Student: How does a nanobody grip a mostly helical surface where greasy side chains lie among charged ones? That is the problem posed by a co-chaperone DjlA N-terminal domain-containing protein from unclassified Bacteroidota.

The target sequence is: MNFKDYYTAIGRLVYAIAKADGSIQTEESAKIFHFVISQIVNLEKDSGGTGKNALEAFNTEREFHRLKKMNATVQEAYNGFVDFLDKNKQHFDGKMKKTCLDIMEKVAMAYNGVEDPEKAIIDKVKEKINSI

The starting nanobody is: QVQLQESGGGLVQPGGSLRLSCSASGSGIVVLYYGWYRQALGKQRELVANIAISGYTEYIDSVKGRFTISRDNAKNMVYLQMNSLKPEDTAVYFCNAFILFGGGGLYAEEYWGQGTQVTVSS

Predicted structure:
């Protein structure tokens, strides 16, 4: 499993949810990425790692920023996330699934998203993660 | 134990410049992110800029083009170059760091400095 690609995919997930809410604020992004980094450190700790994979965590923010600069659509970001899941499903274990779901829940709460576009993308992601 | 120490604050005229510095001390630390936050009298603390270990930076809109965040990973230092200062930049500026530890168990933790006063006044 290439953790760089996993963290990049998480950046796509975060962007899709944030974009569906309509506005991406710098301070909200910073709080979200601190949470994302904490979840990544916990995942590596649970796997007996030394922190080397956590150094790749910036790829989450790198991909988010890339998508923001491109003004990517919610669908484009979602498709990129799903493409990663489909290509890596045999390596996508329960801890990785839980990490994605926890991150999605935190991001959704940060954007106070209960509007139809954000809820729709959240439901799609949950269904996809649970199907693999 | 980690300590963050800010320096470089002071009194400056509008249009002037200041350079803030912050050192992170501690054994076996890797600083994943530095941030500069500020708190004006009677207001909530707000993010000004942050910089990841990779070099990626983000700024709030009101300081873009005027402020530059940078870091020296070998020295565990972060800097904020503040140019074209305005009275609304007056605040206590806080250094923030998100630090990875690998010692007795892998974890990451947020640390804050004590703050340094920046005053922009004619």
């Amino acid at each position: 499993m290439n953790f760089k690609d996993y963290y990049t995919a998480i950046g796509r997930l975060v962007y899709a949810i944030a974009k569906a809410d309509g506005s991406i604020q710098t301070e909200e992004s910073a709080k979200i990425f601190h949470f994302v980094i904490s979840q990544i450190v916990n995942l590596e700790k649970d796997s007996g790692g030394t922190g080397k994979n956590a150094l790749e965590a910036f790829n989450t923010e790198r991909e988010f920023h890339r998508l923001k600069k491109m003004n990517a659509t919610v669908q484009e970001a979602y498709n990129g996330f799903v493409d990663f899941l489909d290509k890596n499903k045999q390596h996508f274990d329960g801890k990785m699934k839980k990490t994605c779901l926890d991150i999605m829940e935190k991001v959704a709460m940060a954007y106070n998203g209960v509007e139809d576009p954000e809820k729709a993308i959240i439901d799609k992601v949950k269904e996809k993660i649970n199907s693999i | 134990q980690v300590q963050l120490q800010e320096s470089g604050g002071g009194l400056v005229q509008p249009g002037g410049s200041l350079r803030l510095s912050c050192s992170a001390s501690g054994s076996g630390i890797v600083v994943l992110y530095y941030g500069w936050y500020r708190q004006a009298l009677g207001k909530q603390r707000e993010l000004v800029a942050n910089i990841a270990i990779s070099g990626y930076t983000e700024y709030i809109d009101s300081v873009k083009g005027r402020f530059t965040i940078s870091r020296d990973n070998a020295k565990n230092m972060v800097y904020l170059q503040m140019n074209s200062l305005k009275p609304e930049d007056t605040a206590v500026y806080f250094c923030n760091a998100f630090i990875l530890f690998g010692g007795g168990g892998l974890y990451a933790e947020e640390y804050w400095g004590q703050g340094t006063q920046v005053t922009v006044s004619s």

Tutor: It has to bury nonpolar surface without stranding charges away from water. All structures and binding effects here are computed, not measured. Numbering is sequential along each chain, and mutations are always in the binder.

Student: Trial 1 changes CDR3: L to N at position 106 and Y to D at position 107. L106 rests against target V41, E44, K45, T50 and G51, while Y107 grazes V41.

Tutor: Predicted affinity falls sharply, and no reliable pose emerges. Asparagine probably cannot replace leucine's nonpolar packing, though the aspartate may also hurt.

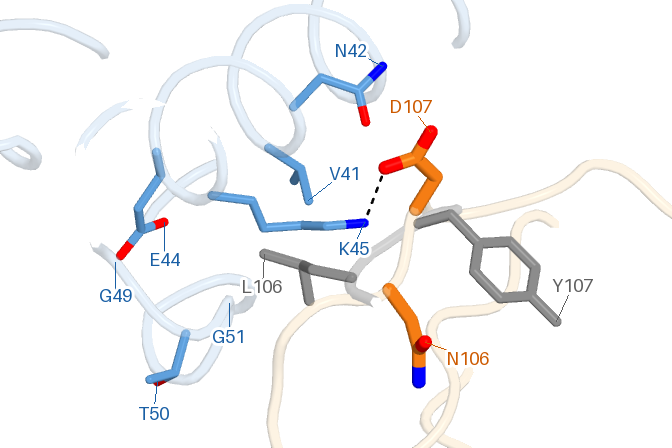
L to N at position 106 and Y to D at position 107 near target V41 and K45, with old side chains gray, new ones orange and target residues blue. Only one of the repeated predictions is pictured each time, with dashes for its possible hydrogen bonds; only those that persist from model to model count as bonds in the text.

Student: Trial 2 tries Y to S at position 33, in CDR1, and Y to R at position 107. Y33 contacts target I37 and hydrogen-bonds to E61; Y107 skims V41.

Tutor: The pair is predicted to be very harmful, leaving the binder's placement uncertain. Serine keeps a hydroxyl but likely lacks the ring's reach and surface.

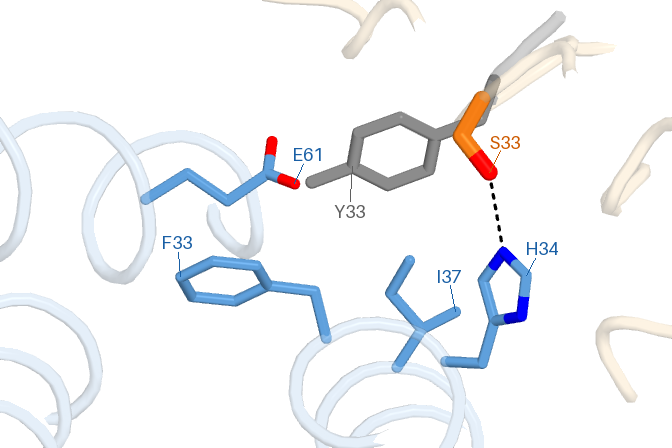
Y to S at position 33, beside target I37 and E61.

Student: Trial 3 makes L to R at position 100 and E to Q at position 110, both in CDR3. L100 meets target V41 and A54, and E110 brushes H34.

Tutor: Predicted affinity drops steeply. There is no dependable pose, but a charge plausibly suits that nonpolar patch poorly.

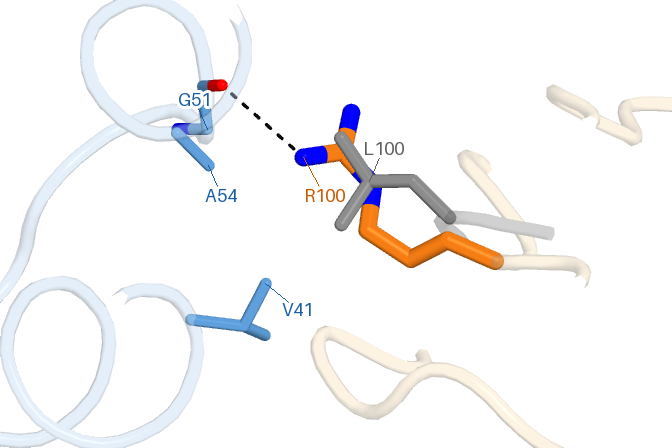
L to R at position 100, near target V41 and A54.

Student: Trial 4 pairs L to G at position 106 with Y to R at position 107, replacing the leucine lying across target V41 and K45 and its lightly touching neighbor.

Tutor: This is predicted to be strongly harmful, with no trustworthy complex. Glycine removes the side chain and may loosen the loop.

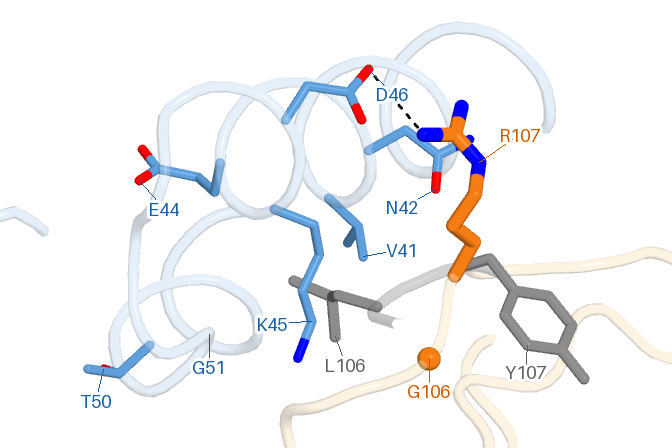
L to G at position 106 and Y to R at position 107, near target V41 and K45.

Student: Trial 5 brings Y to I at position 56, in CDR2, and G to M at position 102, in CDR3. Neither original residue touches the target steadily.

Tutor: Predicted affinity rises, making this the current lead. I56 lies against target R62, and M102 reaches G51. Both plausibly add buried surface, but their contributions cannot be separated.

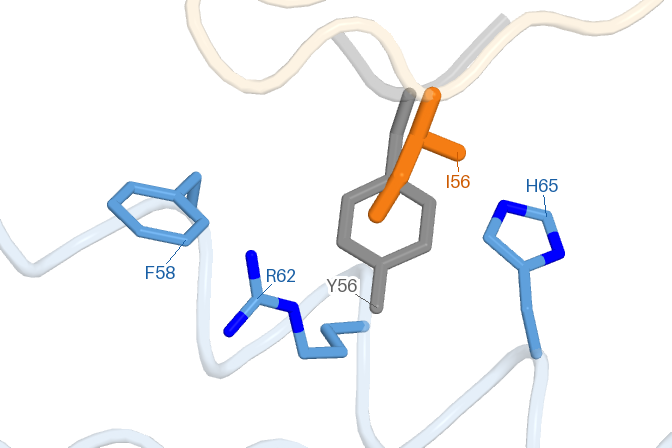
Y to I at position 56, near target F58, R62 and H65.

Student: On that lead, trial 6 tests L to Y at position 106 and A to P at position 108. L106 spans the target's V41 helix and adjoining loop; A108 grazes V41.

Tutor: Predicted affinity falls far, and the pose is unresolved. Tyrosine may be too bulky, or proline may distort CDR3.

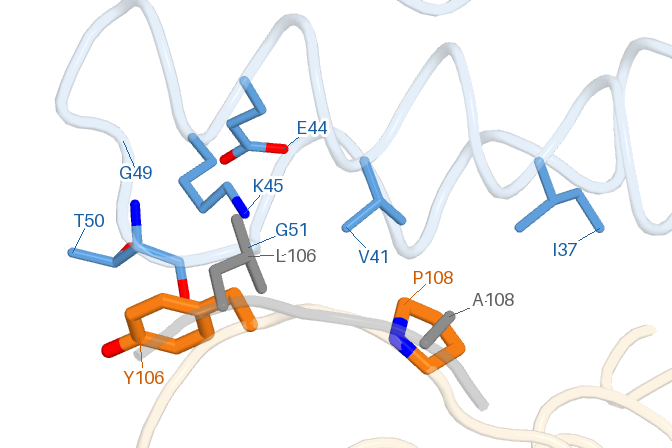
L to Y at position 106 and A to P at position 108, overlaid on the earlier pose near target V41 and K45.

Student: Trial 7 combines L to F at position 32, in CDR1, with E to Q at position 110. The old residues only brush target I37 and H34, respectively.

Tutor: The pair is predicted to be helpful and joins the current lead. F32 nestles against target I37, L55 and A57, while Q110 stays marginal. Binder Y33 gains target F33, though binder S54 loses F58. The larger ring probably fills a hydrophobic gap, but it is not tested alone.

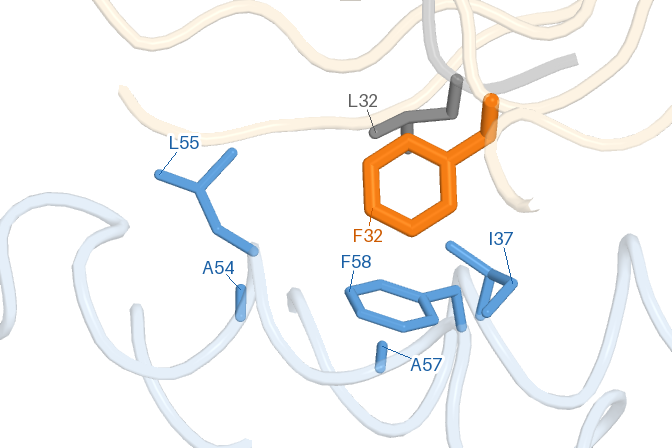
L to F at position 32, among target I37, L55 and A57.

Student: Trial 8 has L to T at position 100 and L to P at position 106. Both leucines cover target V41.

Tutor: A large fall in predicted affinity follows, without a credible pose. Shorter side chains likely uncover V41, and proline also constrains the backbone.

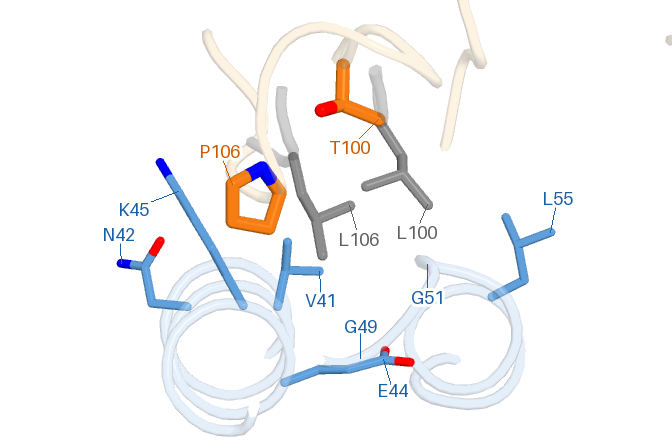
L to T at position 100 and L to P at position 106, around target V41 and K45.

Student: Trial 9 makes E to T at position 58, in CDR2, and F to T at position 98, in CDR3. E58 touches target T26, hydrogen-bonds to H65 and forms a salt bridge with K68. F98 sits against target H34 and I37.

Tutor: Predicted affinity falls. T58 only skims T26 and H65, and T98 hydrogen-bonds to H34 but leaves I37. That bond apparently cannot repay the lost ring packing and charge pairing.

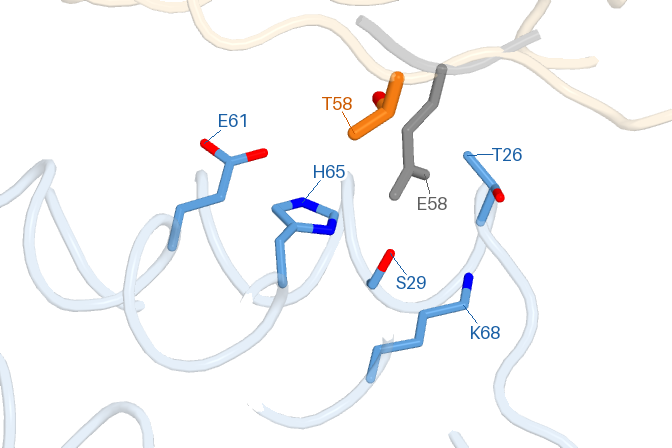
E to T at position 58, near target T26, H65 and K68.

Student: Trial 10 tries F to S at position 98 and Q to E at position 110. F98 covers target H34 and I37; Q110 hardly reaches H34.

Tutor: Together they are predicted to be very harmful. Both new residues contact H34, with S98 hydrogen-bonding to it, while binder Y33 loses it. Polar contacts again seem a poor exchange for the ring.

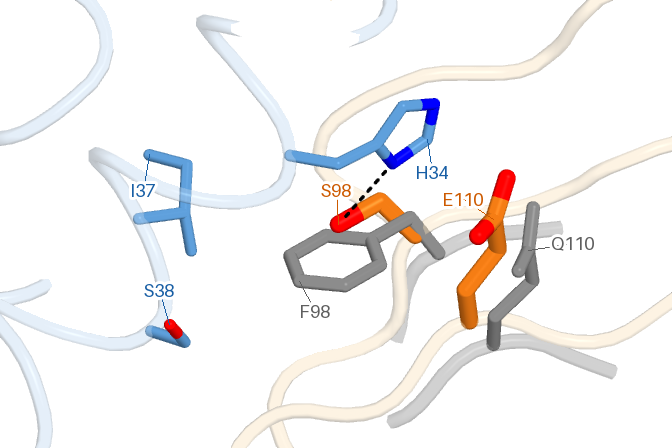
F to S at position 98 and Q to E at position 110, beside target H34 and I37.

Student: Trial 11 has Y to N at position 33 and A to L at position 108. Y33 now touches target F33, H34, I37 and E61; A108 brushes S38 and V41.

Tutor: Predicted affinity falls heavily, and no convincing pose remains. Asparagine probably cannot span tyrosine's partners, and leucine might add crowding.

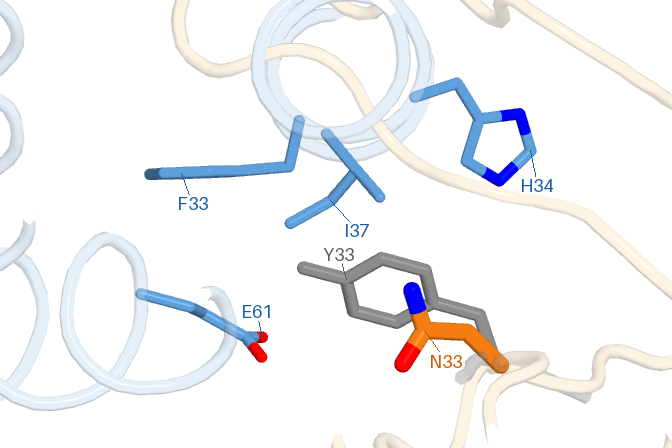
Y to N at position 33, overlaid on the earlier pose near target F33, I37 and E61.

Student: Trial 12 takes F to V at position 98, which touches target H34 and I37, and L to N at position 106, which covers the patch around V41.

Tutor: These are predicted to be severely harmful. The binder cannot be placed reliably, perhaps because two nonpolar contacts weaken together.

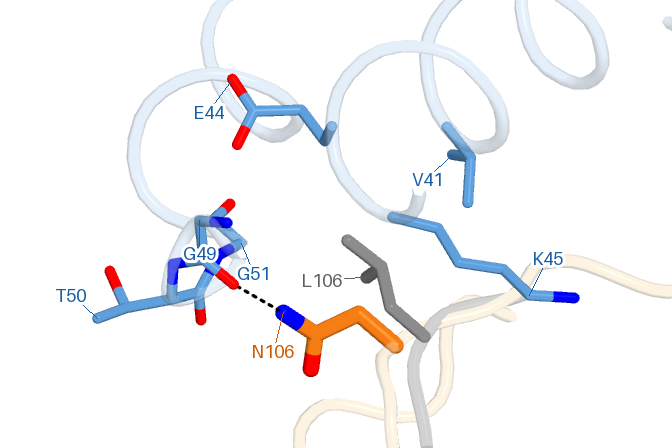
L to N at position 106, near target V41, E44 and K45.

Student: Trial 13 tests F to V at position 32 and Q to E at position 110. F32 meets target I37, L55 and A57; Q110 grazes H34.

Tutor: Predicted affinity declines. V32 makes no lasting contact, binder Y33 loses target I37, and binder L106 loses T50. Valine seems too short, though the added charge could contribute.

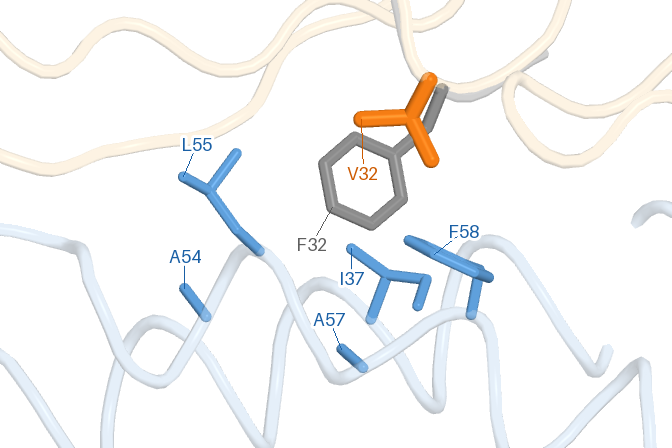
F to V at position 32, near target I37, L55 and A57.

Student: Trial 14 replaces the same ring, with F to I at position 32, and adds A to S at position 52, a CDR2 residue just touching target E61.

Tutor: This is predicted to be harmful. I32 has no steady partner, S52 stays marginal, and binder Y33 again loses target I37. Since Q110 is retained here, the case grows that position 32 needs phenylalanine's size and shape.

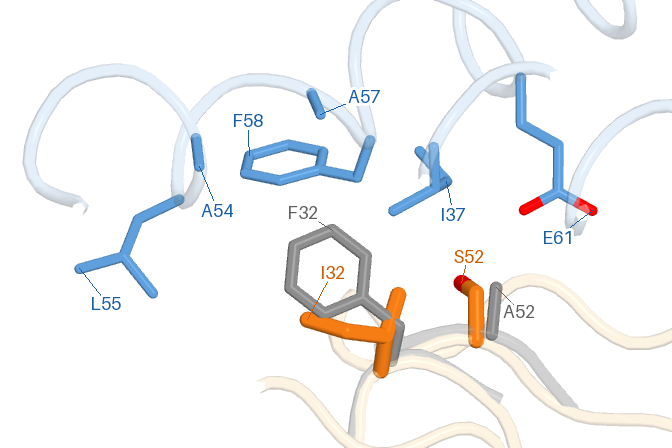
F to I at position 32 and A to S at position 52, near target I37, L55 and E61.

Student: Trial 15 makes M to L at position 102 and L to R at position 106. M102 contacts target G51 and L55; L106 covers V41, E44, K45, T50 and G51.

Tutor: Predicted affinity falls sharply. L102 keeps methionine's partners, whereas R106 retains only T50 and hydrogen-bonds to the backbone of target G49. Binder V30 and I53 also lose contacts. The lost packing on the helix is the likeliest cause.

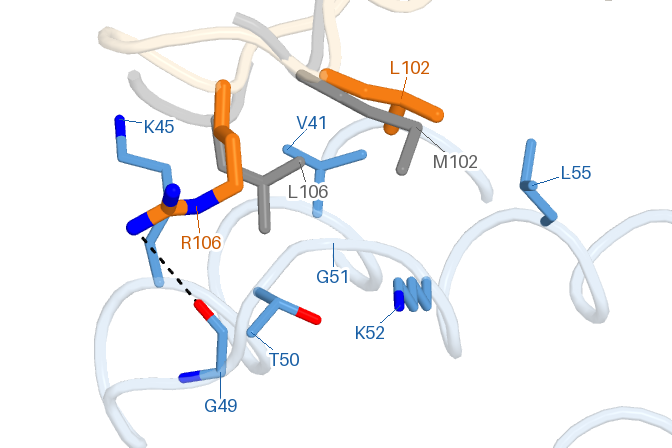
M to L at position 102 and L to R at position 106, near target V41, G49, T50 and L55.

Student: Trial 16 tries V to T at position 30 and Y to D at position 33. In CDR1, V30 touches target L55, while Y33 covers I37 and hydrogen-bonds to E61.

Tutor: The mutations are predicted to be highly harmful, with no reliable pose. Both reduce nonpolar surface, and aspartate may repel E61.

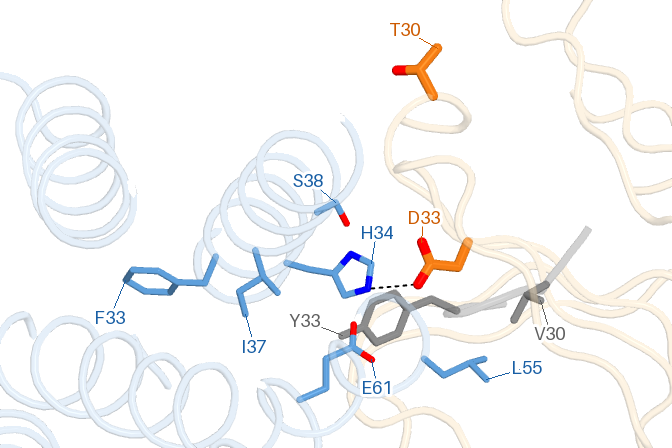
V to T at position 30 and Y to D at position 33, near target I37, L55 and E61.

Student: Which design comes out best?

Tutor: The trial 7 design, carrying F32, I56, M102 and Q110. Its predicted affinity is far above the start's, with moderate confidence in the modelled interface.

Its sequence is: QVQLQESGGGLVQPGGSLRLSCSASGSGIVVFYYGWYRQALGKQRELVANIAISGITEYIDSVKGRFTISRDNAKNMVYLQMNSLKPEDTAVYFCNAFILFMGGGLYAEQYWGQGTQVTVSS

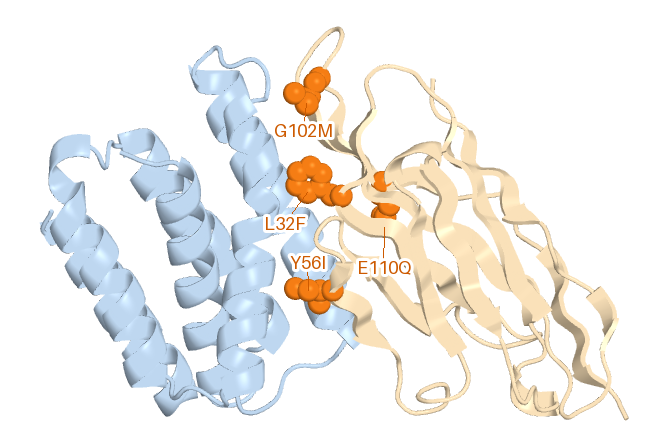
The final complex, with the target pale blue, the binder pale orange and side chains that differ from the start as orange spheres.

Student: What does this target want from a binder?

Tutor: The predictions favor aromatic rings at binder positions 32, 33 and 98 around target I37, with Y33 also hydrogen-bonding to target E61, and leucines at 100 and 106 over target V41. At the edges, they favor nonpolar side chains at 56 and 102, and probably an acid at 58 facing target K68. They disfavor shrinking the rings or making the leucines polar, charged or differently shaped, even when a hydrogen bond is gained. Because the mutations come in pairs, each position's preference remains an inference.